Minibinder mutants against a TfoX N-terminal domain-containing protein

The binder covered a patch of largely nonpolar strands on the target, bordered by loops bearing aromatic and charged side chains. The target was a TfoX N-terminal domain-containing protein from Actinomycetes, and the binder was a helical miniprotein of 66 residues. All structures and effects on binding described here were computed by a predictive model, and none was measured at the bench.

Target sequence: MAYDEVLADRAWERLEADGVTAKKMFGAIIFLFQGNTLACIYEEGLMVRVGPEGMDEALAKTGARPYVFRGKEQKSWVVIDEETLDDDVLDFWLRFAMEITAGLPPK

Starting binder sequence: PLDELKDIFKNAKSVEQLEDDVYNFAEAQPLSKISAEVYSIAKEYAGSNLRRVFAVLFHVFRMANS

Here is the predicted structure of the unmutated complex.
Amino acid sequence: MAYDEVLADRAWERLEADGVTAKKMFGAIIFLFQGNTLACIYEEGLMVRVGPEGMDEALAKTGARPYVFRGKEQKSWVVIDEETLDDDVLDFWLRFAMEITAGLPPK
Amino acid sequence: PLDELKDIFKNAKSVEQLEDDVYNFAEAQPLSKISAEVYSIAKEYAGSNLRRVFAVLFHVFRMANS
């Protein structure tokens, strides 16, 4: 089991100047801003925080699906299919996630 | 504490029980502090269940950092 290292590098390139840090755990990478996870590279896709109010807008976009854990959709989180992540789409999702995450109290 | 995790793998009778037991174990631990040890045990003991075990551990770890 592994995450897509090329996708992870592409995401990191877009985030590192913004004070984002990364942790590699359990076959995934998580990206954090001020101690709050904004995005992860996990299995075959990009998982991003969209917030509970952002779910409907996010799910309307091509390639987005809810993050499901043990049969439960996790509000605030969507997974974006790797095949849809050209540079413009990747930029969109990381900016979306950063805006939501930057609104959270620092940890 | 890590012996408990090894016992969870050794005693599991289904993947669903394994997932439940790993979830409860990880939730009770300071996972950010012992993640390397937990990773090593899972790699050694999970066998064909490794992907599902890592999904549980990832979920708990992400929640701890949310």

Every mutation was made in the binder. Each mutant was built from and compared with the reference, meaning the best design so far, which at first was the starting sequence.

1. L31W enlarged a helix 3 leucine that rested against target F26. Predicted binding was essentially unchanged. The tryptophan met the same phenylalanine, and its extra bulk apparently added nothing useful.

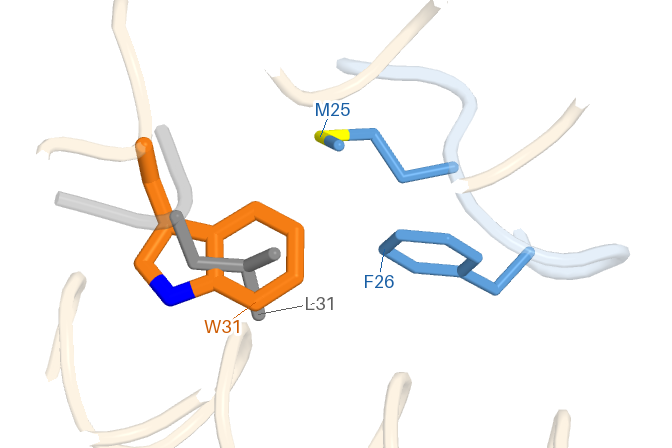
L31W beside target M25 and F26, with the old side chain in gray, the new one in orange and target residues in blue. Only one of the repeated predictions is pictured each time, with dashes for its possible hydrogen bonds; the text follows the consensus of the predictions, so the two can differ.

2. H59T put a short, branched side chain in place of a helix 4 histidine that lay against target F69 and Q74. The mutation was predicted to weaken binding greatly. The mutant could not be placed reliably on the target, so the idea that this loop needed the histidine ring remained an inference.

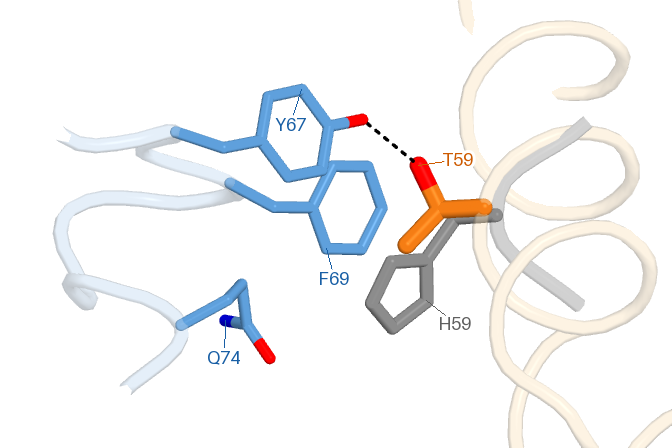
H59T with target Y67, F69 and Q74.

3. R62I replaced a helix 4 arginine that contacted target C40, Y67 and W77. It was predicted to strengthen binding by a wide margin, and the mutant became the reference. The isoleucine settled against target T37, M47 and W77, while binder M63 picked up target Y67. A compact hydrocarbon probably suited this mostly nonpolar strand surface better than a charged group, which is costly to remove from water.

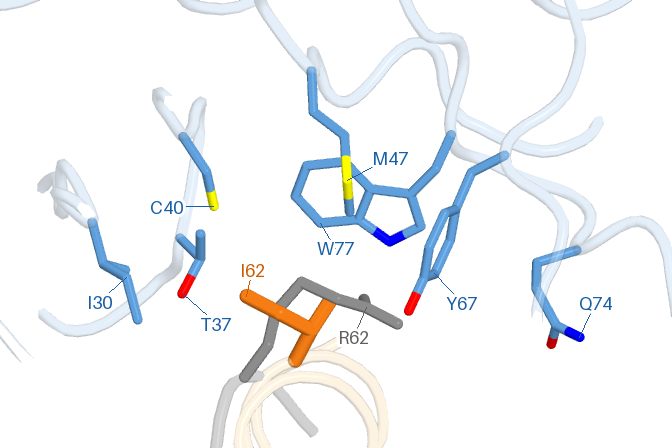
R62I among target T37, C40, M47, Y67 and W77.

4. D20E, Y23A and F58W were made together. In helix 2, D20 formed a salt bridge with target R70 and Y23 touched target F69; in helix 4, F58 sat among target F26, A28, I30, C40, Y42 and M47. Much weaker binding was predicted. E20 only grazed the arginine, A23 had no lasting contact, and W58 traded target A28 and I30 for Y67. Either the loosened helix 2 contacts or the bulkier ring could have been responsible.

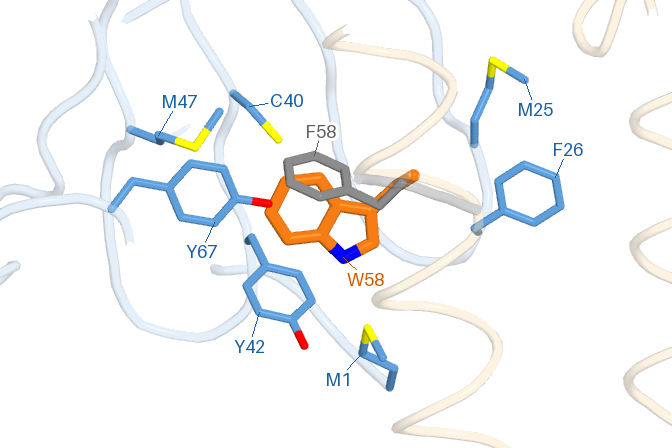
F58W with target F26, C40, Y42, M47 and Y67.

5. A55F added a ring to a helix 4 alanine that just reached target Y42 and F69. The prediction showed no real change in binding. The phenylalanine engaged target Y42, Y67 and F69, but binder N65 lost hydrogen bonds to the backbone of target G35 and T37, possibly cancelling any gain.

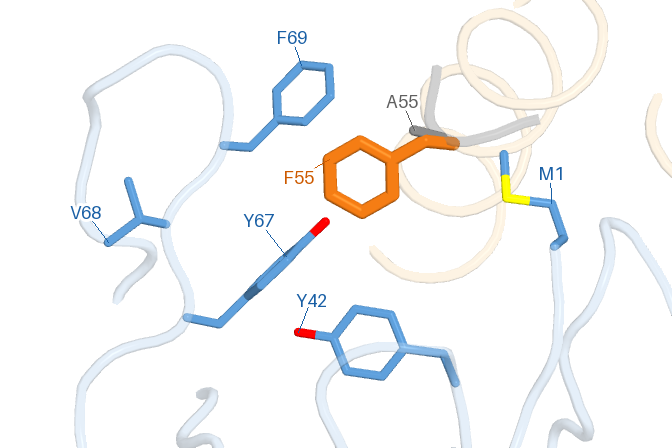
A55F near target Y42, Y67 and F69.

6. F58R exchanged the phenylalanine lying among target F26, A28, I30, C40, Y42 and M47 for arginine. This was predicted to strengthen binding and was carried forward with R62I. The arginine still lay along target C40 and Y42, and it donated a hydrogen bond to the backbone of target F26. Its long stem may have preserved enough packing while its tip found a polar partner unavailable to phenylalanine.

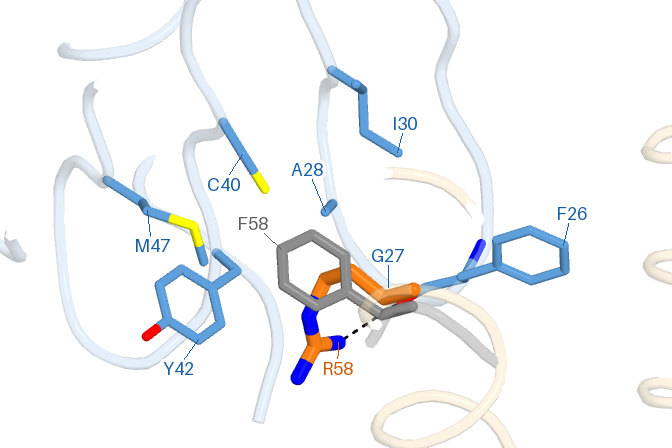
F58R amid target F26, G27, A28, C40 and Y42.

7. R51K altered the helix 4 residue that formed a salt bridge with target E43. Modelled binding stayed about level. Lysine kept the bridge, suggesting that the two positive side chains were interchangeable here.

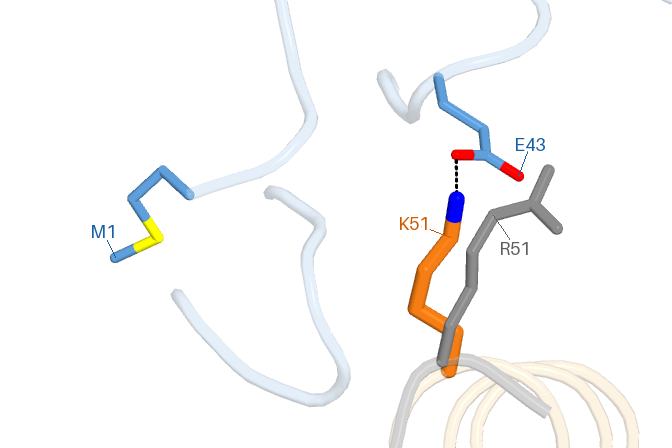
R51K next to target M1 and E43.

8. H59F replaced the histidine that now hydrogen-bonded to target Y67 and nestled against target Y67, F69 and Q74. It was predicted neither to strengthen nor to weaken binding appreciably. Phenylalanine kept those neighbors without the hydrogen bond. Set beside the threonine result, this implied that a flat ring mattered more than polarity.

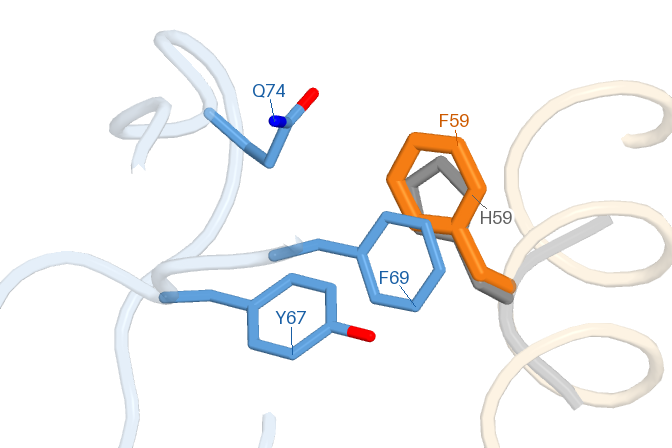
H59F against target Y67, F69 and Q74.

9. S35I, A55F and H59Y were combined. S35 in helix 3 touched target M25, A55 brushed target F69, and H59 met target Y67, F69 and Q74. The combination was predicted to weaken binding severely. Yet I35 added target F26, F55 lay against target Y67 and F69, and Y59 hydrogen-bonded to target Q74 instead of Y67. These contacts did not explain the loss, although crowding between the enlarged side chains at 55 and 59 was one possibility.

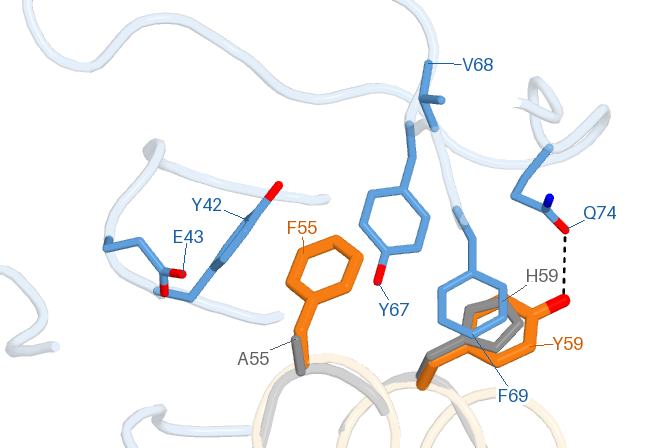
H59Y and A55F with target Y42, Y67, F69 and Q74.

10. F54M substituted a flexible chain for a helix 4 ring that covered target F26 and G27. Binding was predicted to weaken. Methionine touched target M1 and F26 but no longer G27. A broad, rigid ring probably fitted better over glycine, where the target backbone lay exposed.

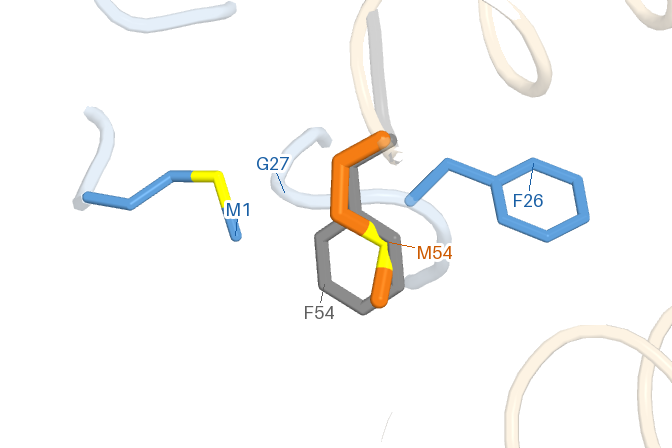
F54M beside target M1, F26 and G27.

11. Y23F removed the hydroxyl from the helix 2 tyrosine that leaned on target F69. This made little difference to computed binding. The contact between the rings persisted, so the hydroxyl appeared dispensable.

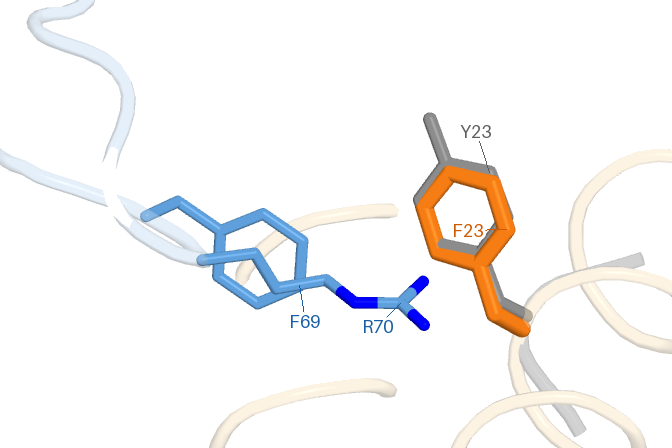
Y23F near target F69 and R70.

12. Y39E, F61W and A64Q came together. Y39 in helix 3 lay against target M25 and F26; in helix 4, F61 contacted target K23, F26, I30 and L32, and A64 skimmed target K107. The set was predicted to strengthen binding, and all three mutations entered the reference. E39 kept its neighbors and hydrogen-bonded to the backbone of target F26, W61 extended to target M25, and Q64 stayed peripheral. The new hydrogen bond and the wider ring were both plausible contributors, but neither was tested alone.

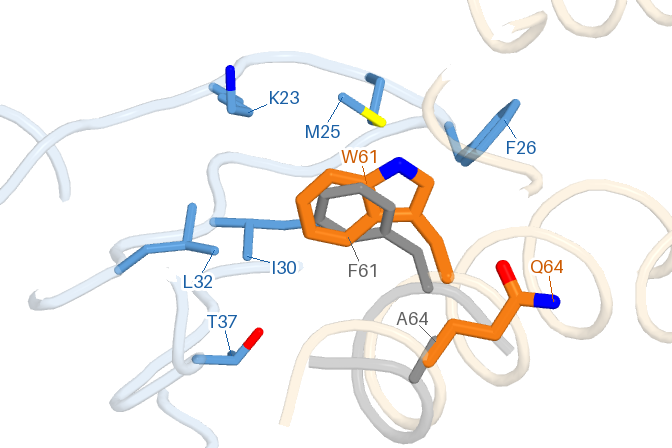
F61W and A64Q with target K23, M25, F26, I30 and L32.

13. R51E reversed the charge of the arginine that touched target M1 and paired with target E43. Predicted binding held roughly steady. The glutamate made no persistent contact, while binder R58 formed its own salt bridge with target E43. Either that compensated, or the original bridge had contributed little.

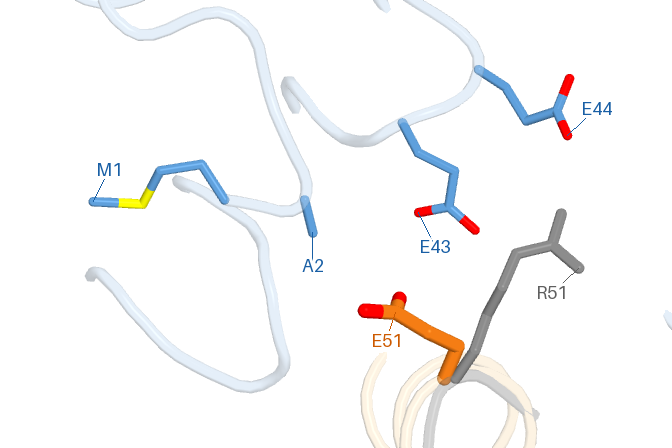
R51E near target M1, E43 and E44.

14. H59L placed an aliphatic side chain where histidine met target Y67, F69 and Q74. A large weakening of binding was predicted. Leucine retained only target F69, and nearby binder I62 and M63 lost target I30 and W77, respectively. Since phenylalanine had been tolerated and threonine had not, the site seemed to require a ring's shape and reach beyond simple hydrophobicity.

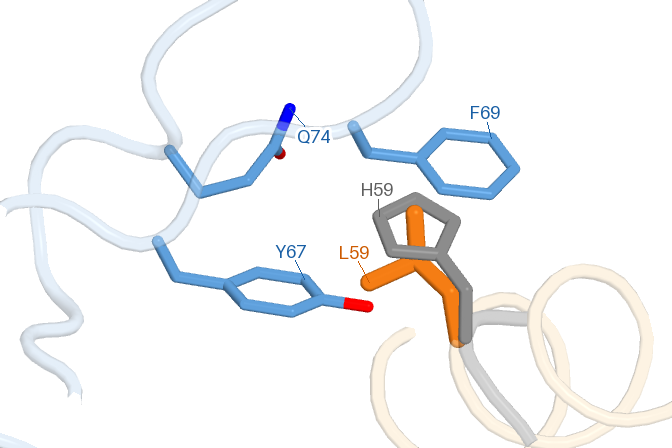
H59L beside target Y67, F69 and Q74.

15. D20E, this time alone, lengthened the acid paired with target R70. Binding was predicted to remain much the same. The glutamate scarcely reached the arginine, so this salt bridge seemed to be worth little, as is common for pairs exposed to water. That made Y23A or F58W the likelier cause of the loss in mutant 4, although the reference had since changed.

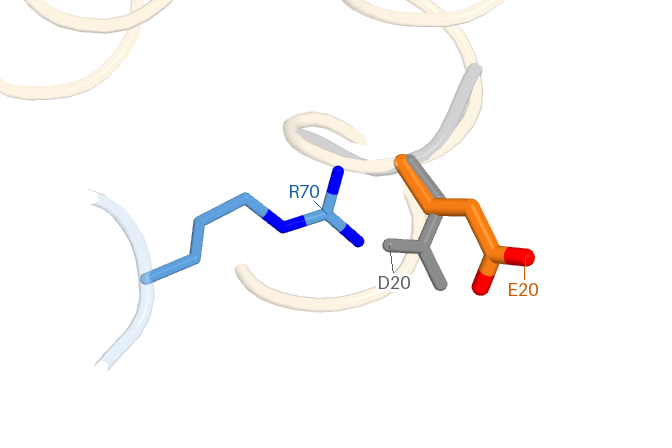
D20E with target R70.

16. N49A trimmed a helix 4 asparagine that had no stable contact with the target. The mutation was about neutral for predicted binding. Alanine made no such contact either, consistent with a position outside the interface.

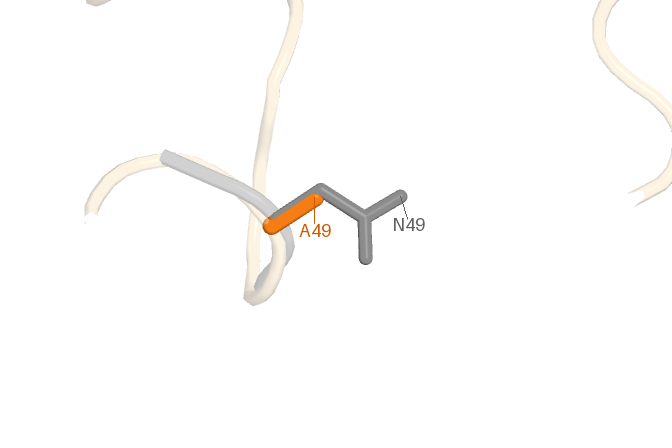
N49A, with no target residue near enough to be drawn.

17. Q64W introduced a large aromatic group where glutamine lightly touched target K107. It was predicted to weaken binding. Tryptophan engaged that lysine no better, while binder N65 lost a backbone hydrogen bond to target T37 and binder L31 lost target F26. The bulk may have disturbed the end of the helix without finding a surface to cover.

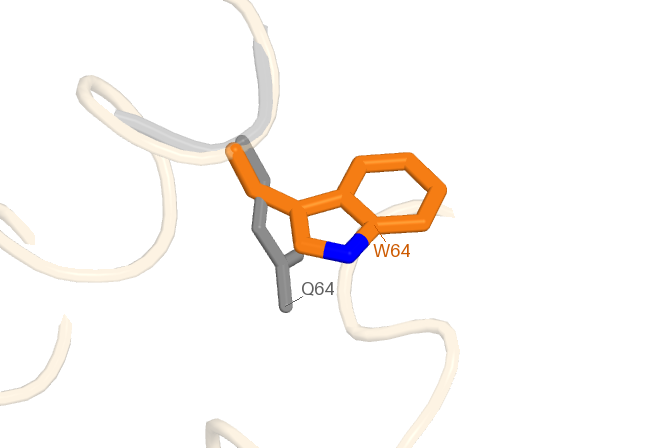
Q64W, with no target residue within drawing range.

18. L31F, V56L and R58M were made as a set. L31 touched target F26, V56 in helix 4 touched target F69, and R58 lay along target C40 and Y42 while hydrogen-bonding to the target F26 backbone. The prediction was for weaker binding. F31 and L56 kept their partners, whereas M58 contacted target A28, C40 and Y42 without the hydrogen bond. Losing that bond was a reasonable explanation given mutant 6, but the other mutations could not be excluded.

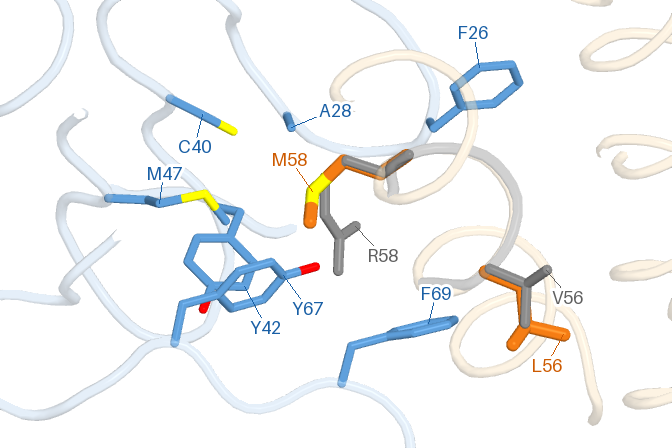
R58M and V56L with target F26, A28, C40, Y42 and F69.

The best design overall was mutant 12, which carried Y39E, F58R, F61W, I62 from the R62I mutation, and A64Q. It was predicted to bind far more strongly than the starting design, and its interface was modelled with confidence.

Final binder sequence: PLDELKDIFKNAKSVEQLEDDVYNFAEAQPLSKISAEVESIAKEYAGSNLRRVFAVLRHVWIMQNS

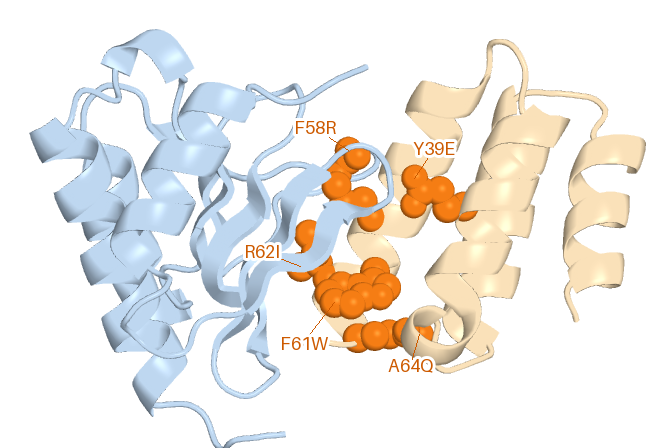
The whole final complex, with the target in pale blue, the binder in pale orange and the side chains that differ from the start as orange spheres.

Taken together, the predictions favored an interface carried by binder helix 4. They preferred a compact nonpolar residue at 62, against target M47 and W77, and arginine at 58, where it could both pack and hydrogen-bond to the target F26 backbone. They also favored phenylalanine at 54 over target F26 and G27, and histidine or phenylalanine at 59 against target Y67, F69 and Q74. Tryptophan at 61 and glutamate at 39 in helix 3, both meeting target M25 and F26, were supported only as a group with glutamine at 64. The salt bridges from binder positions 20 and 51 appeared expendable, and positions 23, 31 and 49 tolerated the single mutations tried.

The predictions argued against arginine at binder position 62, threonine or leucine at 59, methionine at 54 and tryptophan at 64, and against enlarging 35, 55 and 59 together. In these models the target favored side chains shaped to its nonpolar surface, with polar groups able to reach its loop backbone, over added bulk alone.